# Shaping a nanobody against a stress-response A/B barrel protein

The starting design is a nanobody, a single antibody domain, that sits against the strands and a neighboring loop of its target, a stress-response A/B barrel domain-containing protein from Oceanospirillales. All structures here come from computer models, and every effect on binding is predicted from them rather than measured.

Target sequence: MIQHVVLFKLKPDATREQITVMDQSLAALCHSVEGLLFYSGGPNNSPENLERGYNFGFVMAFTDVKARDNYLPHPEHERVKEIIGELLLDAEDNVLVYDYEI

Starting nanobody: QVQLVESGGGLVQAGGSLRLSCAASGLTNGVLFMGWFRQAPGKEREFVAAIPRDGRTVYADSVKGRFTISRDNSKNTQYLQMNSLKPEDTAVYYCAAARFGYESGLLLEAYWGQGTQVTVSS

A model of the two together, with the target as the first chain:
């Protein structure tokens, strides 16, 4: 199985409603992307001040490498990326991705 | 603490059926999905079927229409009904489960059973 971990730097003016739509759109991918087993995401609530500007994160689990690789260009994922793109801070490092086998 | 125990493997002729069971202990809360993987000798472990917490069923293309995954929450047990078995289904079948491993983190931990041998003769 592949764990896909993603952190975002969202704009400071992104509203709760906009973030909720993004979160729900990501979660809905579990029903349209083959081999996507699980989604969980949310805003940072850590009091440690170690988030480095990353204020939203999520995790996905995929059946295998093939399922993860098919997700990256998937049309439904591309549609959700348009929603995400409106909320991302304009910075080169606004997305952090870390994948590993579990 | 966490243990997954497979049962129901064995020798069967091509076209036959088997039902695998996986009993989970130490996973009383927080299980996000359960599933089956298999490994033939000298091959990589491959995905077979999964049943996420939301009750969806997910299958590898090679087993769609032949295998059915289900779960009994009252017994904390999942099942794999394998019909129309082929010699290429011969493998050790592993039960798997996943949950969050850290109290505050997003990191998943996977747990694996010891495996049960399925042998399909032609």
């Amino acid at each position: 199985m592949i764990q896909h971990v993603v952190l975002f730097k969202l704009k400071p003016d992104a509203t709760r409603e906009q973030i909720t739509v993004m979160d729900q759109s990501l979660a809905a991918l579990c029903h349209s992307v083959e081999g996507l087993l699980f989604y969980s995401g949310g805003p940072n609530n850590s009091p440690e001040n170690l988030e480095r500007g990353y204020n939203f994160g999520f995790v996905m689990a995929f059946t295998d490498v093939k399922a993860r690789d098919n997700y990256l260009p998937h049309p439904e994922h591309e549609r959700v990326k348009e929603i995400i793109g409106e909320l991302l801070l304009d910075a080169e490092d606004n997305v952090l991705v870390y994948d590993y086998e579990i | 603490q966490v243990q997954l125990v497979e049962s129901g493997g064995g020798l069967v002729q091509a076209g036959g059926s088997l039902r695998l069971s996986c009993a989970a202990s130490g996973l009383t809360n927080g299980v996000l999905f359960m599933g089956w993987f298999r490994q033939a000798p000298g091959k990589e472990r491959e995905f077979v079927a999964a049943i996420p917490r939301d009750g969806r069923t997910v299958y590898a293309d090679s087993v769609k229409g032949r295998f059915t995954i289900s779960r009994d929450n009252s017994k904390n047990t999942q099942y794999l009904q394998m019909n129309s078995l082929k010699p290429e289904d011969t493998a050790v079948y592993y039960c798997a489960a996943a949950r969050f491993g850290y109290e505050s983190g997003l990191l998943l931990e996977a747990y694996w059973g010891q495996g049960t041998q399925v042998t399909v003769s032609s």

Numbering runs sequentially along each chain and follows no antibody scheme.

All three of the nanobody's binding loops take part. From CDR1, Leu32 and Phe33 lie against the target's Phe38, and Phe33 also reaches Met1, Leu37 and Ala61. From CDR2, Ala50 and Val58 meet the target's Leu37, while Arg56 hydrogen-bonds to the backbone beside them. From CDR3, Phe100, Leu108 and Ala110 cover a patch that includes the target's Gln3, Phe38, Val59 and Ile102. Framework aromatics touch the target's Met1 and Thr63, and the framework's Asp61 and Lys64 lie near its Glu34.

Each candidate makes one or two swaps in the best design so far and is compared with it.

## 1. What happens when Leu32 to Trp is made in CDR1?

Predicted binding is sharply reduced, and the swap is dropped. Leu32 rests against the target's Phe38, whereas with Trp the model finds no reliable way to seat the nanobody. Aromatic rings often pair well, but this space probably cannot take a broad, rigid indole.

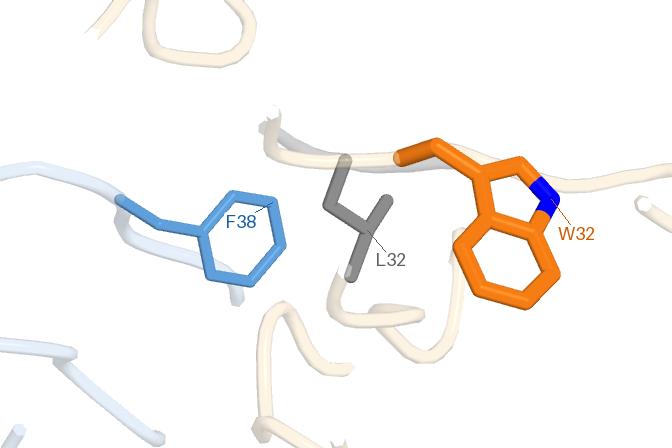
Leu32 to Trp, overlaid on the earlier design's pose beside the target's Phe38, with the old side chain gray, the new one orange and target residues blue. Each close-up shows one of several predicted models, with close polar atoms joined by dashes; the text counts only contacts that most of the models share.

## 2. How do Phe33 to Ser in CDR1 and Ala50 to Ile in CDR2 fare together?

The pair is predicted to be strongly deleterious, so neither is kept. Phe33 spans the target's Met1, Leu37, Phe38 and Ala61, and Ala50 sits against Leu37. The candidate's placement is uncertain. Ser may leave a hydrophobic hollow unfilled and Ile may crowd its neighbors, but their effects cannot be separated.

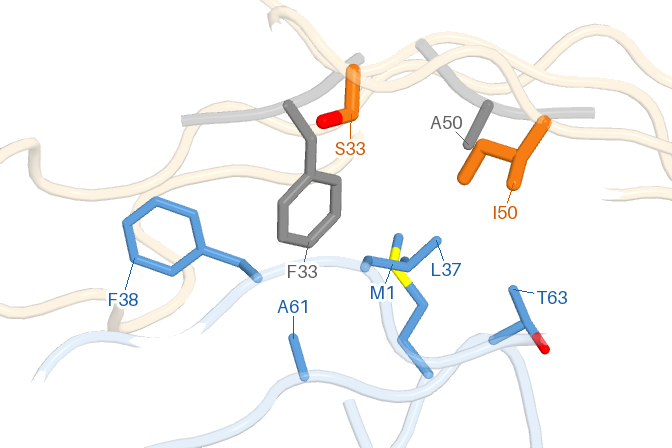
Phe33 to Ser and Ala50 to Ile, with the target's Met1, Leu37, Phe38, Ala61 and Thr63.

## 3. What does Leu107 to Lys do in CDR3?

It reduces predicted binding and is set aside. Leu107 only grazes the target's Gln3 and Tyr100, and the Lys version yields no dependable complex. Such light contact does not explain the loss, though a charge may be unwelcome here, or Leu may help hold the loop's shape.

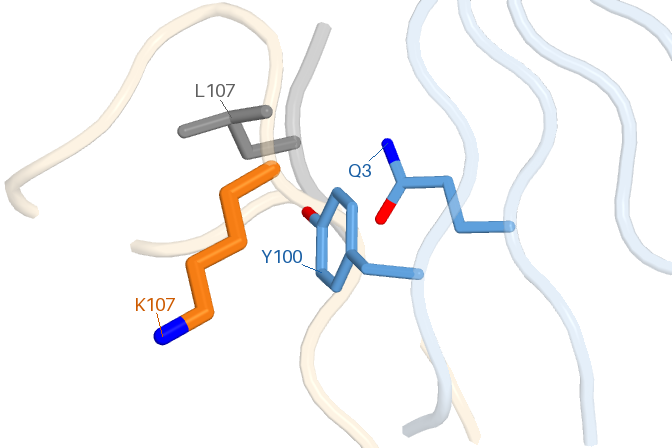
Leu107 to Lys near the target's Gln3 and Tyr100.

## 4. What follows from Leu32 to Phe in CDR1 with Ala96 to Pro at the base of CDR3?

Predicted binding is greatly reduced, and both swaps are discarded. Leu32 lies on the target's Phe38 and Ala96 brushes Met1, but the new contacts cannot be trusted. A ring at position 32 may again be too bulky. Pro, which lacks a backbone NH, could equally disturb the strand leading into CDR3.

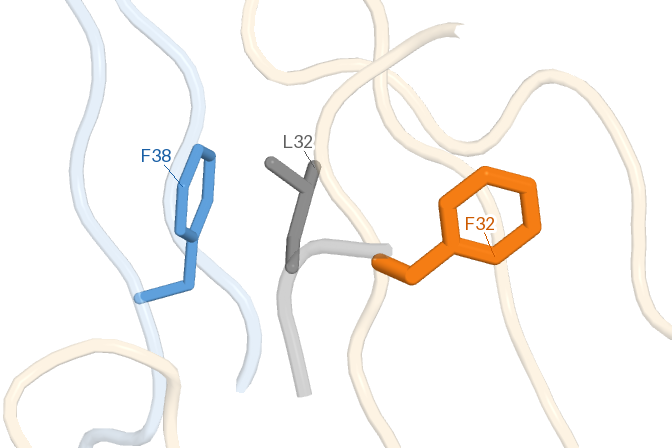
Leu32 to Phe, superimposed on the earlier design's pose, with the target's Phe38.

## 5. How does the design respond to Phe33 to Arg in CDR1?

This swap is predicted to be highly deleterious and goes no further. The nanobody loses its well-defined position on the target. Phe33's partners there, Met1, Leu37, Phe38 and Ala61, all have nonpolar side chains, so Arg would likely bury a charge with nothing to balance it.

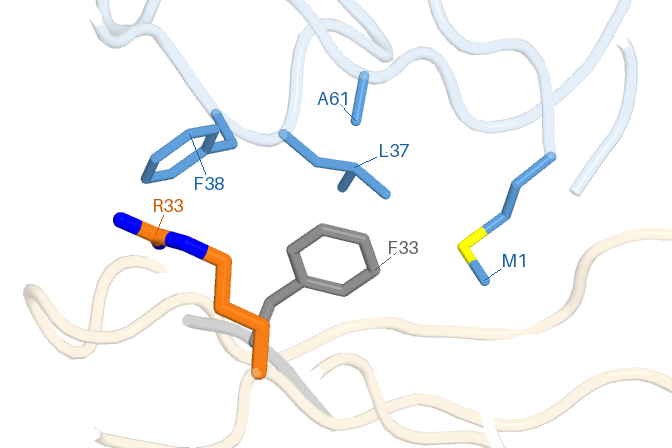
Phe33 to Arg, overlaid on the earlier design's pose, among the target's Met1, Leu37, Phe38 and Ala61.

## 6. What is the effect of Arg56 to Phe in CDR2?

Predicted binding is reduced, so Arg stays. Arg56 leans on the target's Cys30 and hydrogen-bonds to the backbone of Leu36 and Leu37. A Phe side chain cannot donate such bonds, which plausibly explains both the loss and the candidate's unsettled placement.

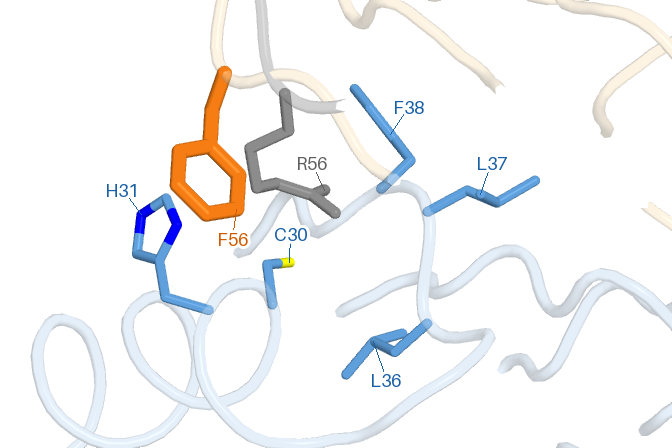
Arg56 to Phe, with the target's Cys30, His31, Leu36, Leu37 and Phe38.

## 7. What comes of Phe33 to Met in CDR1 plus Leu107 to Ser in CDR3?

Together they are predicted to be deleterious, and neither is adopted. No trustworthy arrangement emerges. Met remains hydrophobic but lacks the flat ring that covers the patch around the target's Phe38, while Ser gives up Leu107's faint contact with Gln3 and Tyr100. Either could be responsible.

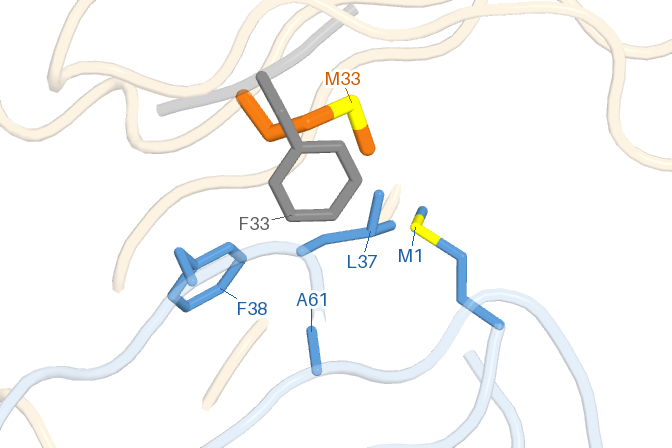
Phe33 to Met beside the target's Met1, Leu37, Phe38 and Ala61.

## 8. How does Val58 to Tyr in CDR2 turn out?

Predicted binding is reduced, leaving the starting design as the best so far. Val58 fits against the target's Leu37, but with Tyr the model cannot position the nanobody convincingly. A long aromatic side chain may be too large beside this target loop.

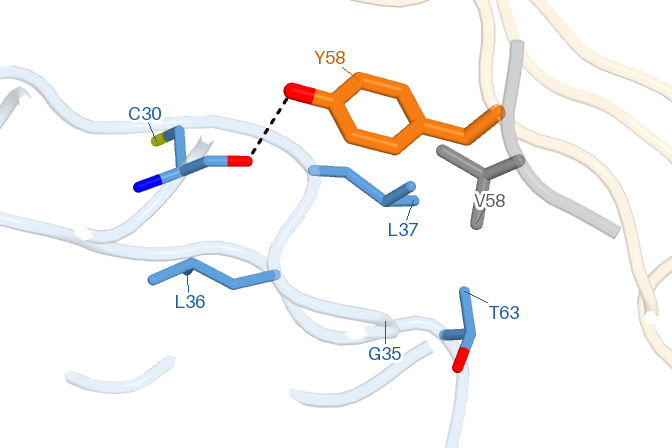
Val58 to Tyr, with the target's Cys30, Gly35, Leu36, Leu37 and Thr63.

## 9. What does Pro52 to Thr change in CDR2?

It improves predicted binding, and the candidate becomes the best design so far. Thr, like Pro, only skims the target's Leu37. Elsewhere, the nanobody's Trp112 gains contact with the target's Ile102, while its Phe100 and Leu108 lose contact with Val59. The local contacts do not explain the gain. Freeing the backbone from proline's ring may let the nanobody settle a little differently.

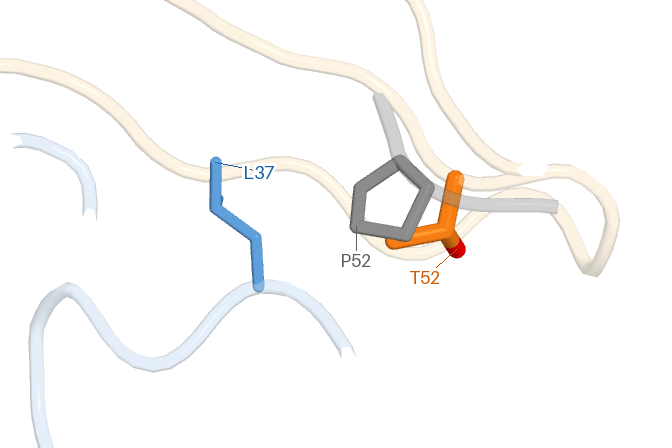
Pro52 to Thr next to the target's Leu37.

## 10. What happens with Leu108 to Gly in CDR3?

The swap is predicted to be severely deleterious and is not kept. Leu108 nestles against the target's Gln3, Phe38 and Ile102 and makes a backbone hydrogen bond to Gln3. With Gly, the binding arrangement is in doubt. Gly could still form a backbone bond, so the likelier problems are the missing hydrophobic side chain and a floppier loop.

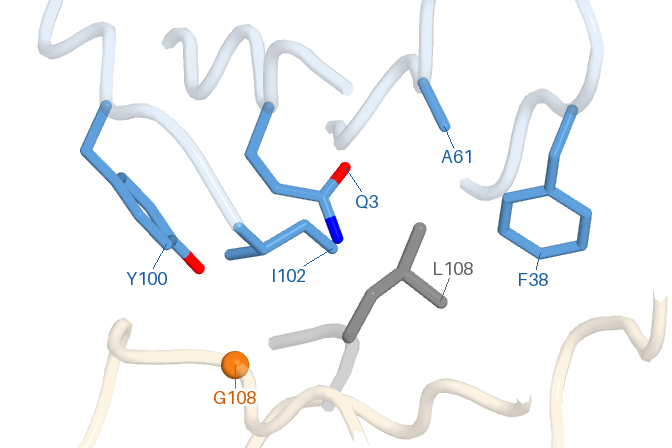
Leu108 to Gly, with the target's Gln3, Phe38, Ala61, Tyr100 and Ile102.

## 11. How does Leu106 to Phe in CDR3 fare?

Predicted binding is improved, and Phe106 joins Thr52 in the best design so far. At this stage Leu106 touches the target's Val59. Phe keeps that contact and extends along the strand to Gly57 and Phe58, while the nanobody's Leu107 now presses against the target's Gln3. Because Gly57 has no side chain, it probably leaves an open surface that a flat ring can cover.

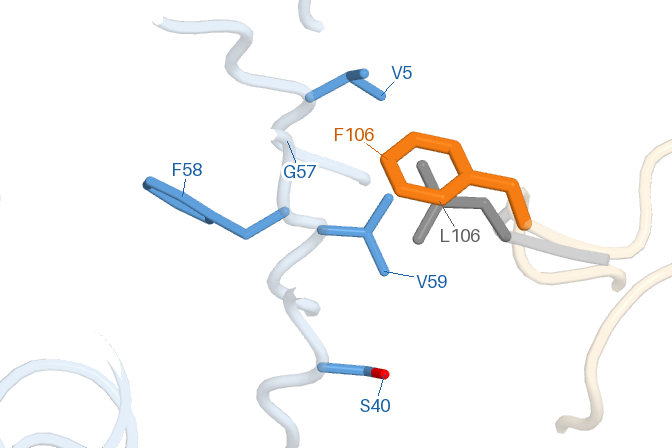
Leu106 to Phe, with the target's Val5, Ser40, Gly57, Phe58 and Val59.

## 12. What results from Thr52 to Ile in CDR2 and Leu107 to Asn in CDR3?

The combination reduces predicted binding, so both are dropped. Ile52 lightly touches the target's Leu37, as Thr does, and also Phe38. Asn107 trades Leu's contact with the target's Gln3 and Val5 for a hydrogen bond to its Tyr100.

The rest of CDR3 shifts too. Phe100 and Leu108 regain the target's Val59 but lose Ser40 and Phe38, respectively, and Phe106 gains a backbone hydrogen bond to Gln3. The new bonds may not repay the lost nonpolar contact, although neither swap is tested alone.

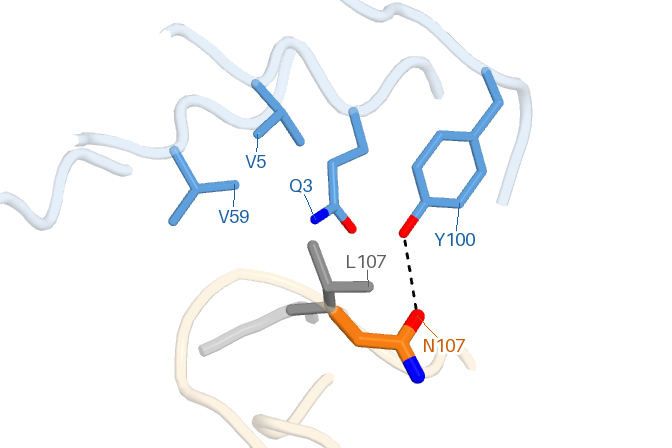
Leu107 to Asn, with the target's Gln3, Val5, Val59 and Tyr100.

## 13. What is the effect of Leu108 to Glu in CDR3?

Predicted binding is heavily reduced, and Leu remains. In the best design so far, Leu108 keeps its backbone bond to the target's Gln3 and lies against Gln3, Phe38 and Ala61. The Glu candidate finds no credible fit. Taken with the Gly result, this suggests that the site needs a side chain both substantial and nonpolar.

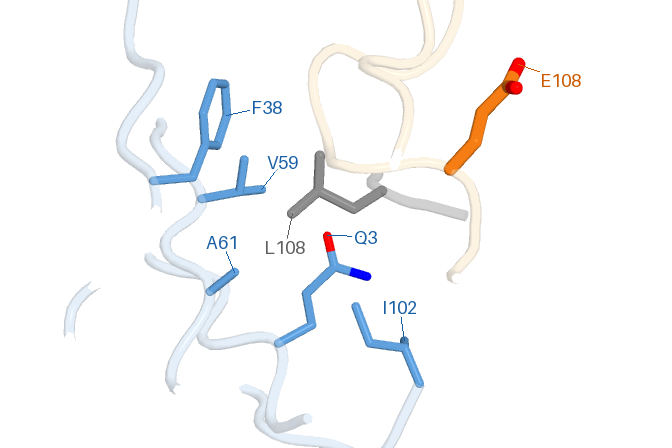
Leu108 to Glu, placed on the earlier design's pose, with the target's Gln3, Phe38, Val59, Ala61 and Ile102.

## 14. What does Phe33 to Trp do in CDR1?

It is predicted to be strongly deleterious and is discarded. Although Trp is also aromatic, the model no longer docks the nanobody reliably. The space bounded by the target's Met1, Leu37, Phe38 and Ala61 seems to select for shape as well as hydrophobicity, since every candidate replacing Phe33 does worse.

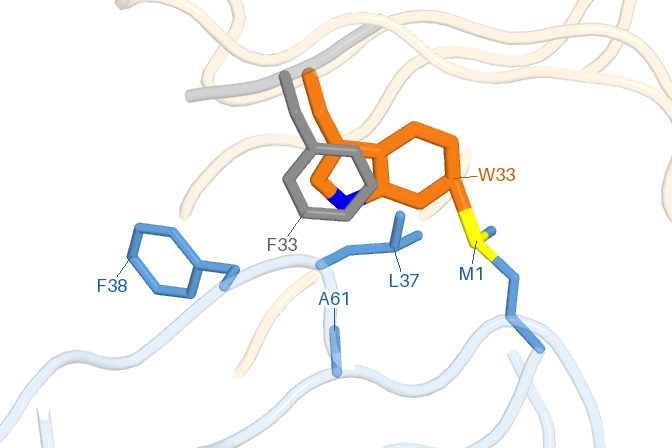
Phe33 to Trp amid the target's Met1, Leu37, Phe38 and Ala61.

## 15. How do Ala50 to Ile in CDR2 and Leu107 to Val in CDR3 work out?

Predicted binding is much reduced, and neither swap carries forward. Ile50 touches the target's Leu37 just as Ala does. The shorter Val107 loses Leu's hold on the target's Gln3 and Val5, merely brushing Gln3 and Tyr100. Lost reach could matter, and so could crowding by Ile50, which also appears in candidate 2. The blame cannot be assigned to either alone.

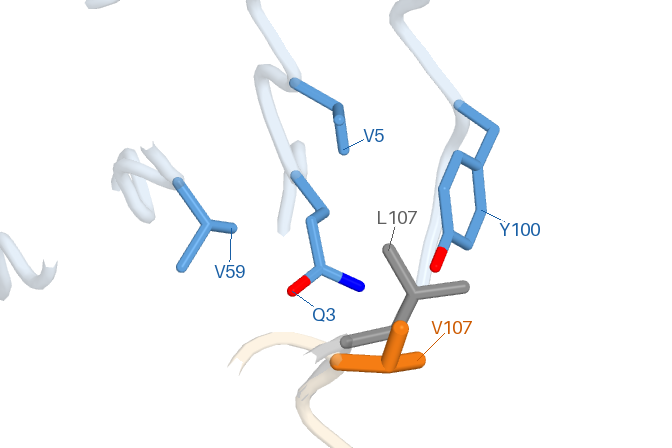
Leu107 to Val near the target's Gln3, Val5, Val59 and Tyr100.

## 16. What follows from Val58 to Asn in CDR2 with Tyr102 to Glu in CDR3?

The pair is predicted to be beneficial, and both enter the best design so far. Asn58 keeps Val's contact with the target's Leu37. The nanobody's position 102 has no lasting target contact as either Tyr or Glu, and its Leu107 loses contact with the target's Gln3. These contacts do not account for the gain, and neither swap can claim it alone. Asn is close to Val in size, which may be why it fits where Tyr seems not to.

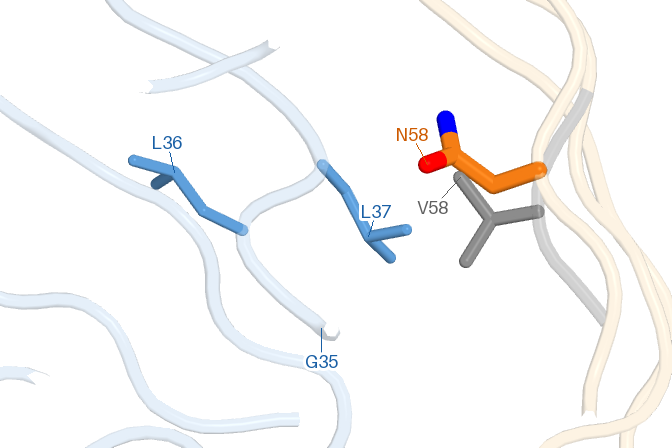
Val58 to Asn, with the target's Gly35, Leu36 and Leu37.

## The resulting design

Candidate 16 is the best overall, carrying Pro52 to Thr, Val58 to Asn, Tyr102 to Glu and Leu106 to Phe. Its predicted binding is greatly improved over the start, and its interface is modelled with confidence.

Final nanobody: QVQLVESGGGLVQAGGSLRLSCAASGLTNGVLFMGWFRQAPGKEREFVAAITRDGRTNYADSVKGRFTISRDNSKNTQYLQMNSLKPEDTAVYYCAAARFGEESGFLLEAYWGQGTQVTVSS

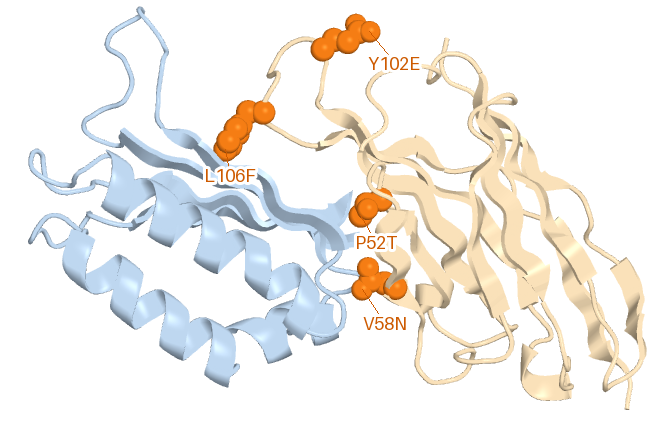
The whole final complex, with the target pale blue, the nanobody pale orange and the side chains that differ from the start as orange spheres.

## What this target wants from a binder

The predictions favor closely fitted hydrophobic side chains over the target's strands. The binder's Leu32, Phe33 and Leu108 gather around the target's Phe38, with Leu108 also bonding through its backbone to Gln3. Phe106 adds a ring along the target's Gly57 to Val59, and Leu107 reaches its Val5. The binder's Phe37, Phe47, Phe100, Ala110 and Trp112 complete the nonpolar surface, though no swap tests them.

Beside the target's Leu37, the predictions favor Arg56 as a hydrogen-bond donor to the backbone, Thr over Pro at binder position 52, and a compact residue at 58. Asn58 and Glu102 are supported only as a pair.

They argue against Trp at binder positions 32 and 33, aromatics at 56 and 58, Gly at 108, and the charged swaps tried at 33, 107 and 108. Ile50, Phe32, Pro96 and shorter residues at 107 are suspect too, but appear only in paired swaps. Added bulk is favored where the target seems to leave room for it, as it does beside its Gly57.